# Designing a minibinder for a cupin domain protein

The target is a cupin domain protein from Candidatus Methanofastidiosa.

Target sequence: MGEMIVKYEKDTTIFTPNLHFDCDSRWYFKKGEPSGNISILRSDFKKGGWADWHDHASADQAYYVIEGKVRVWMDSEENHADLGPGDMVIFPMGRKHKLKNLTDGELSLVAMNAPAL

Starting binder: MSEAERKKLSPEVNALFNRVYKKLKKVFGDDAYEKMVEVLAEIRRMAEEGATLEELMEAIEELEAEAEELEEELQ

Co-folded model of the target and the binder:
Amino acid sequence: MGEMIVKYEKDTTIFTPNLHFDCDSRWYFKKGEPSGNISILRSDFKKGGWADWHDHASADQAYYVIEGKVRVWMDSEENHADLGPGDMVIFPMGRKHKLKNLTDGELSLVAMNAPAL
Amino acid sequence: MSEAERKKLSPEVNALFNRVYKKLKKVFGDDAYEKMVEVLAEIRRMAEEGATLEELMEAIEELEAEAEELEEELQ
């Protein structure tokens, strides 16, 4: 019986979040796993993958780019940035955002929510 | 449509969006992104103008059928 909580990738299941296209996401830790303080998922976008405008009314959400290149927007078309491996962005609670995979290939990122979604 | 109504029905609407997008990819290839952005913008406009959920789903289903017809013509 371990004292820590571990989630191995092989034990995750794939889903596609609302308004996400060519995207496989995997919850590692959801609300109640173990608590309401943080939730974490990994998202893998195929070439040309994207997510349209959306927001999270009850959580700040940050991305950490594992591999690939992504364009992110917040609030409007004019407010955007391009991120590569090791880069991060945070969208405060309620701020709408979207993203597009710019990689000639797969984009992988971690999304983190506080409090948990 | 209210925010609450959109949240309650998002999985069903999102499933329809994903079906439309898959067909657009088969027909338009790399241009499917731009076509799908237009679809989402149209559906959002209909919702803002007071379209019911039934009207929105019907419109999305019509777009799916149209894309399927185009796909069949290209096969």

Every structure and every verdict on binding here is computed rather than measured.

## Variant 1

Q: Binder L9 has no steady target contact, while N14 rests against target N18 and hydrogen-bonds to the target's L19 backbone. What do L9Q and N14Q do?

A: The modelled interface improves, and this becomes the running best. Q9 hydrogen-bonds to target N18, including through backbone, and Q14 preserves the contacts of N14. Binder F17 and N18 stop packing against target F21. The new polar bonds plausibly outweigh that loss, though neither replacement is tested alone.

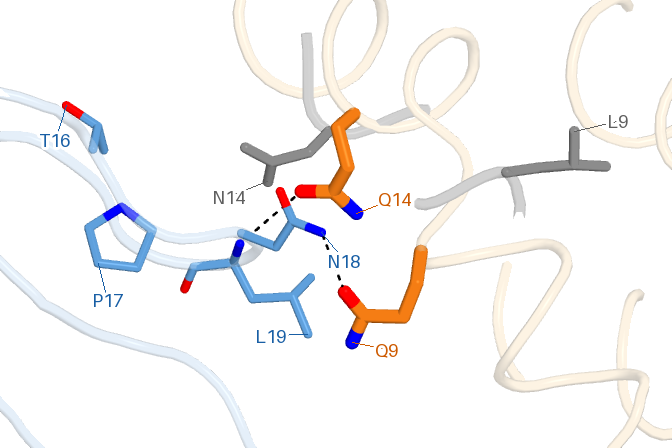
L9Q and N14Q near target T16, P17, N18 and L19, with old side chains gray, new ones orange and target residues blue. Each close-up shows one of several predicted models, with close polar atoms joined by dashes; the text goes by what most predictions agree on, which may be fewer bonds.

## Variant 2

Q: Binder K8, L16 and E42 all lack steady target contacts. How do K8F, L16A and E42R fare?

A: The variant ranks better, and all three are carried forward. F8 settles against target L19, while A16 and R42 remain out of contact. Binder R44 gains a hydrogen bond to the target's W53 backbone. Covering a leucine with a nonpolar ring may help, but the credit cannot be divided.

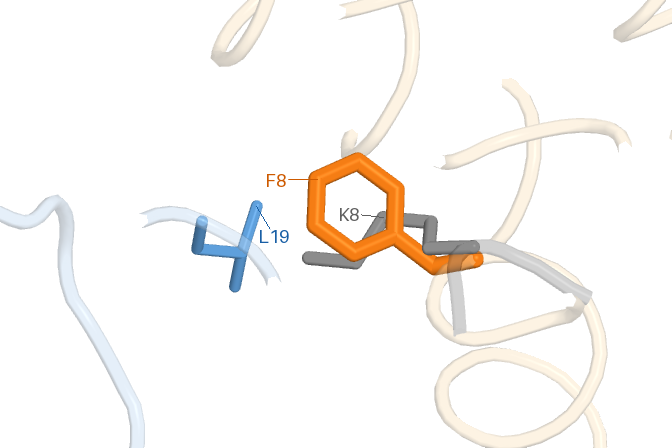
K8F beside target L19.

## Variant 3

Q: Binder Y21 lies against target F21, D22 and W50, hydrogen-bonding to the last two. Binder R44 forms a salt bridge with target D52 and bonds to the W53 backbone. What follows from Y21V and R44L?

A: The design ranks far worse, and the running best stands. The binder cannot be placed with confidence, so there are no contacts to read. Neither new side chain can hydrogen-bond, and valine lacks tyrosine's broad ring, so two anchors are probably lost together.

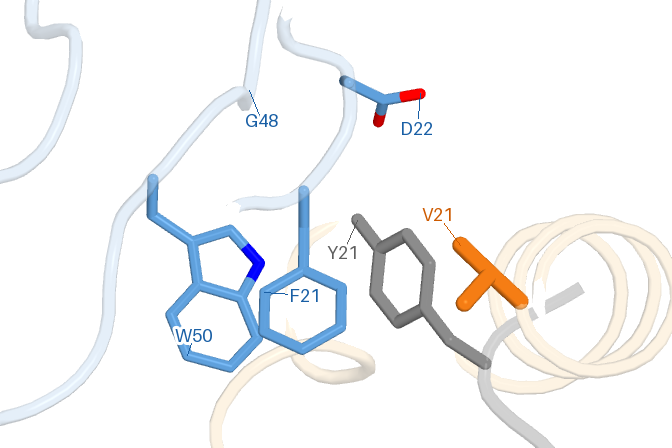
Y21V with target F21, D22, G48 and W50.

## Variant 4

Q: Binder M36, like Y21, touches the rings of target F21 and W50. What happens with Y21R and M36D?

A: The modelled interface deteriorates, and neither is kept. R21 touches target F21 and pairs with D22 but loses W50; D36 keeps only W50. Binder Q9 and Q14 lose backbone hydrogen bonds, though other contacts appear, including a salt bridge from binder D30 to target K47. Charged groups probably cover this aromatic patch less well.

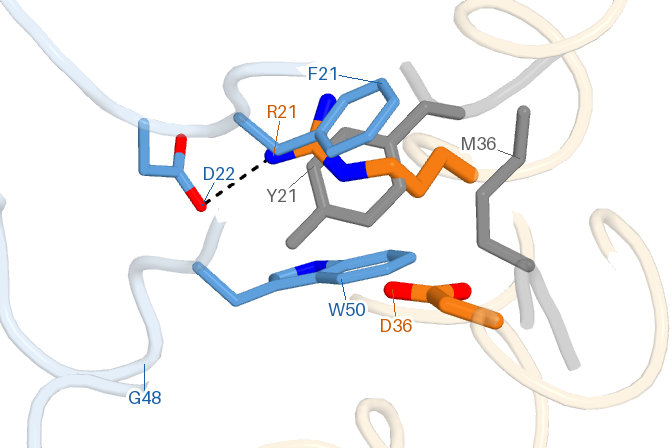
Y21R and M36D with target F21, D22, G48 and W50.

## Variant 5

Q: Binder F8 covers target L19, and binder V37 meets target W50. Where do F8A and V37K leave the design?

A: It ranks far worse and is set aside. A8 loses target L19, and binder R44 loses its bond to target W53. K37 still meets W50 but sits near the positive target K98. Lost packing and charge repulsion may both contribute.

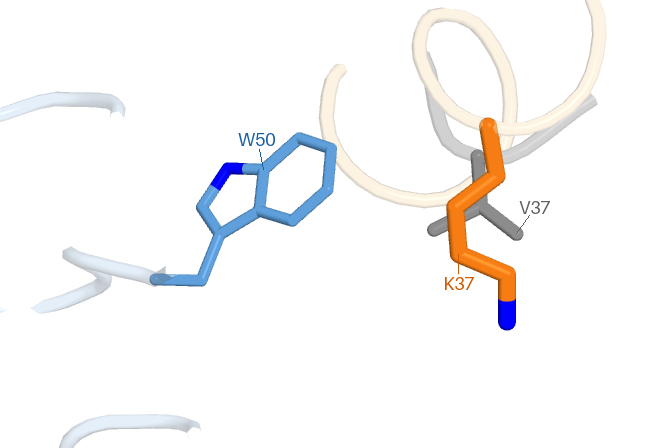
V37K beside target W50.

## Variant 6

Q: Binder Q9 hydrogen-bonds to target N18, binder F17 leans on target L19, and the binder's own N18 grazes target H20 and F21. What comes of Q9N, F17K and N18H?

A: The modelled interface deteriorates sharply, so all three are dropped. N9 retains a bond to target N18 but loses the backbone one, K17 only brushes the target, and binder Q14 loses its bond to target L19. H18 gains packing against target F21, apparently too little to offset the loosened hold on this loop.

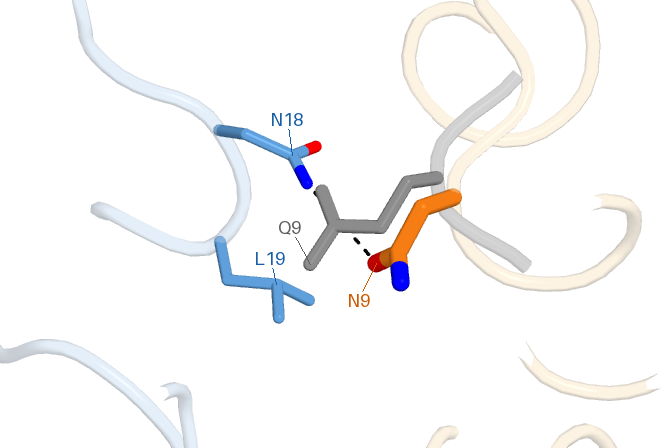
Q9N with target N18 and L19.

## Variant 7

Q: Binder Y21 spans target F21, D22 and W50, while binder Y33 lies against target W50 and K100. How do Y21R and Y33L compare?

A: They rank far worse and are discarded. No reliable placement emerges. Removing both tyrosine rings plausibly takes away much of the surface that cradles target W50.

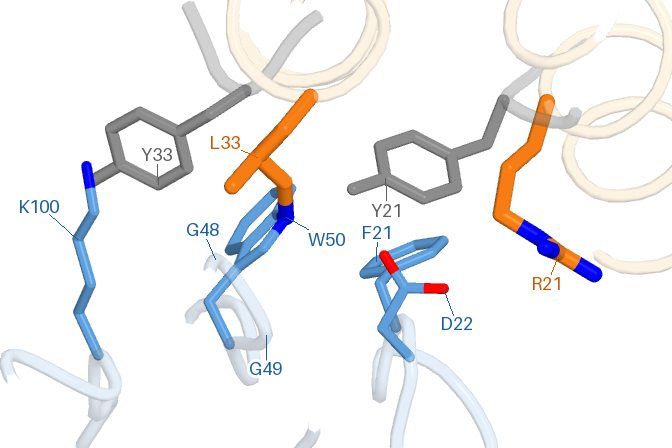
Y21R and Y33L with target F21, D22, G48, G49, W50 and K100.

## Variant 8

Q: Binder F17 contacts target L19, and binder M36 reaches target F21 and W50. What is the effect of F17R and M36A?

A: The modelled interface deteriorates greatly, leaving the running best unchanged. R17 trades its packing for a hydrogen bond to target N18, A36 loses target F21, and binder Q14 loses its backbone bond to target L19. Although binder Q9 now touches L19, thinner nonpolar coverage is a likely cause.

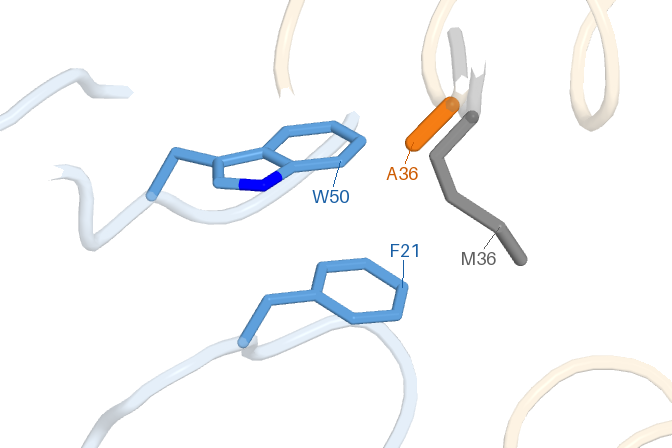
M36A with target F21 and W50.

## Variant 9

Q: Binder Y21 and Y33 both touch target W50, and Y21 also hydrogen-bonds to it. What about Y21R with Y33W?

A: This pair ranks far worse and is not kept. W33 preserves packing against target W50 and K100. R21 keeps target F21 and forms a salt bridge with D22, but loses W50. That loss is the likelier culprit, although tryptophan's bulk could also matter.

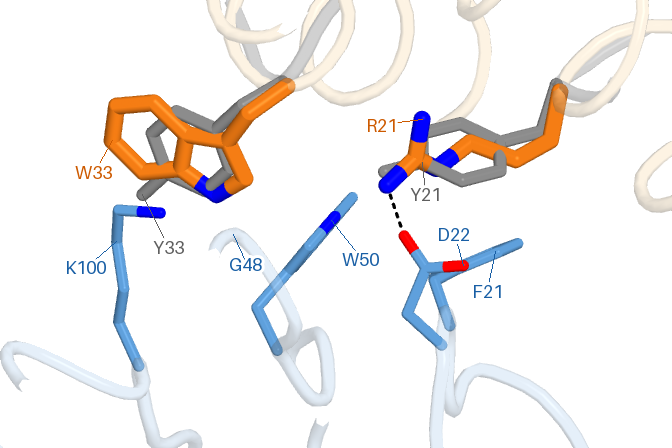
Y21R and Y33W with target F21, D22, G48, W50 and K100.

## Variant 10

Q: Binder F8 sits on target L19, and binder R44 holds target D52 and the W53 backbone. What do F8L and R44A bring?

A: The design ranks worse, and the running best stays. Neither new residue makes steady contact, and binder Y21 loses its hydrogen bond to target W50. A salt bridge appears between binder E5 and target K96, but it seems not to compensate for the shorter side chains.

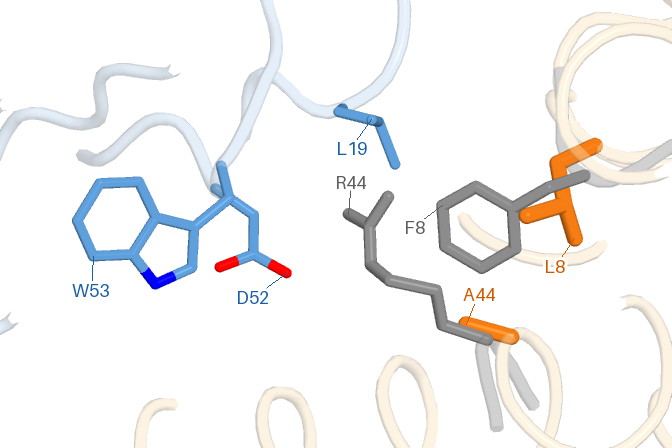
F8L and R44A with target L19, D52 and W53.

## Variant 11

Q: Binder Q14 touches target N18 and L19 and bonds to the L19 backbone. Binder L40 nestles against target F21, W50 and D52. How do Q14T and L40A turn out?

A: The variant ranks far worse and is dropped. Its position on the target is uncertain. Threonine may be too short for the backbone bond, and alanine may leave a gap beside the rings.

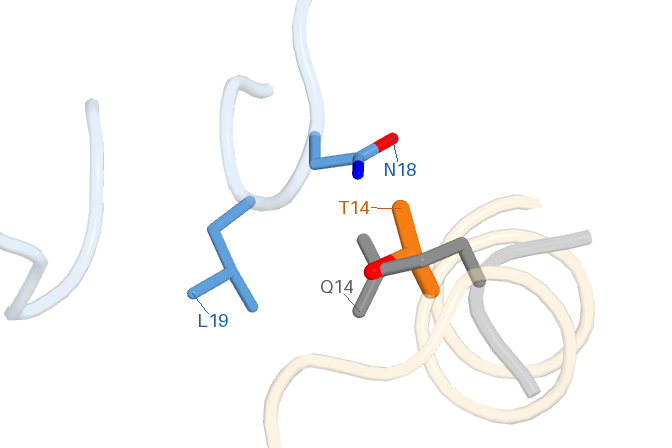
Q14T with target N18 and L19.

## Variant 12

Q: Binder Q14 bonds to the target's L19 backbone, and binder K25 forms a salt bridge with target D22. What results from Q14A and K25R?

A: The modelled interface deteriorates, so neither is retained. R25 keeps the bridge and adds a bond to the target's K47 backbone. A14 scarcely reaches target N18, and binder Q9 loses a bond to that residue. Losing the glutamine amide probably costs more than arginine adds.

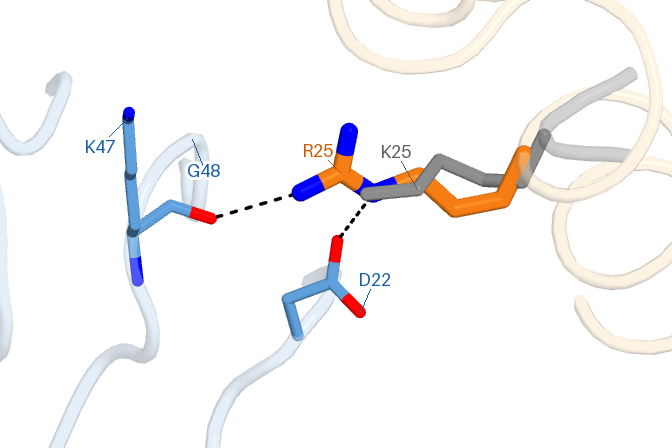
K25R with target D22, K47 and G48.

## Variant 13

Q: Binder Q9 and Q14 hold target N18 and L19, while binder L40 meets target F21, W50 and D52. How does the design respond to Q9H, Q14D and L40V?

A: It ranks worse and is set aside. H9 and D14 both hydrogen-bond to target N18, and D14 keeps the L19 bond, but position 9 loses its backbone bond. V40 touches only target D52, suggesting that valine is too short to reach the aromatic pair.

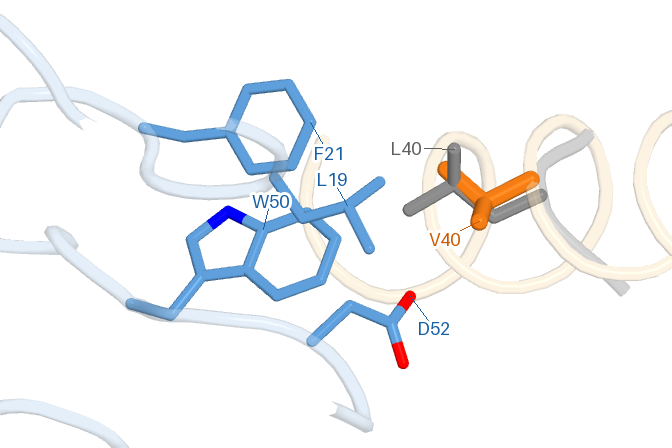
L40V with target L19, F21, W50 and D52.

## Variant 14

Q: Binder Q14 engages target N18 and L19, and binder Y33 rests on target W50 and K100. What do Q14R and Y33E change?

A: The modelled interface deteriorates markedly, and both are discarded. E33 keeps both neighbours and adds a salt bridge to target K100. R14 only skims target T16 and N18, and binder Q9 loses a bond to N18. The lost loop bonds, the lost ring or both probably outweigh the charge pair.

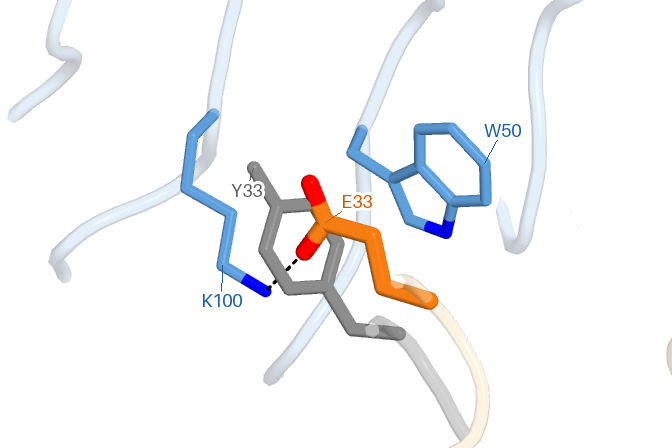
Y33E with target W50 and K100.

## Variant 15

Q: Binder V13 and V20, in the second helix, have no steady target contacts. What happens with V13T and V20L?

A: The variant ranks better and becomes the running best. Neither new residue makes steady contact either. Binder Q9 gains packing against target L19, while binder Y21 loses its hydrogen bond to target D22. These contacts do not clearly explain the gain.

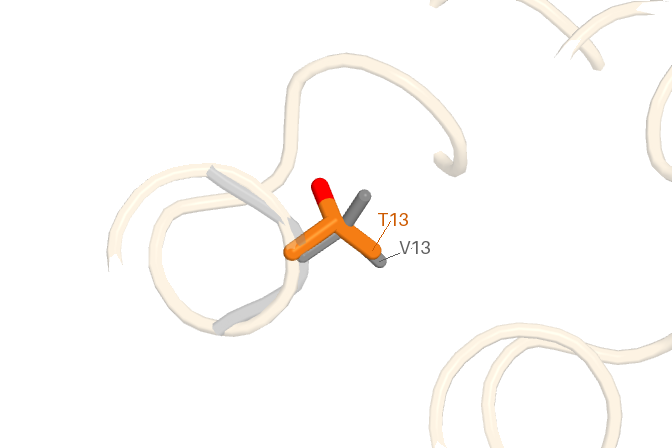
V13T, with no target residue close enough to draw.

## Variant 16

Q: Binder K25 pairs with target D22, and binder L40 fits against target F21, W50 and D52. Where do K25H and L40Y lead?

A: The design ranks far worse and is not kept. It has no dependable placement. Histidine, shorter and mostly neutral, probably gives up the salt bridge, while tyrosine may crowd a space suited to leucine.

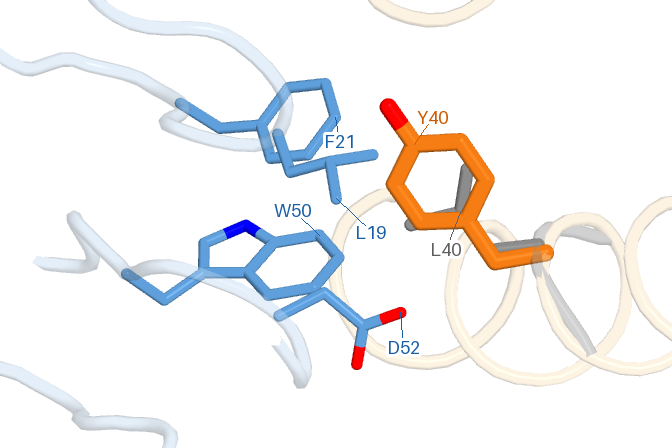
L40Y laid onto the earlier design's pose, with target L19, F21, W50 and D52.

## The overall best

Variant 15 ranks far better than the start and has a confidently predicted interface. It carries K8F, L9Q, V13T, N14Q, L16A, V20L and E42R.

Final binder: MSEAERKFQSPETQAAFNRLYKKLKKVFGDDAYEKMVEVLARIRRMAEEGATLEELMEAIEELEAEAEELEEELQ

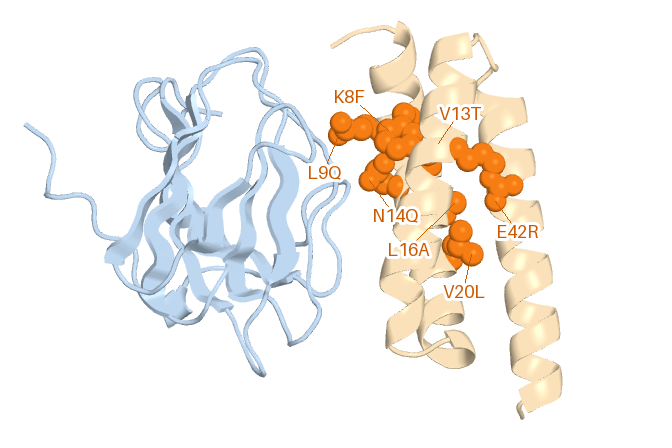
The final complex, with the target pale blue, the binder pale orange and side chains that differ from the start as orange spheres.

## What this target wants

The predictions favor uncharged packing around target F21 and W50. The binder supplies tyrosines at 21 and 33, methionine at 36, valine at 37 and a medium-sized leucine at 40. At target N18 and L19, they favor binder glutamines at 9 and 14 for hydrogen bonding, with phenylalanine at 8. Long positive side chains at binder 25 and 44 complement target D22 and D52.

Because replacements come in groups, each preference is an inference. The predictions disfavor shrinking these side chains, enlarging binder L40, putting a positive charge at binder 17, or trading aromatic and nonpolar packing for charges, even when a new salt bridge forms.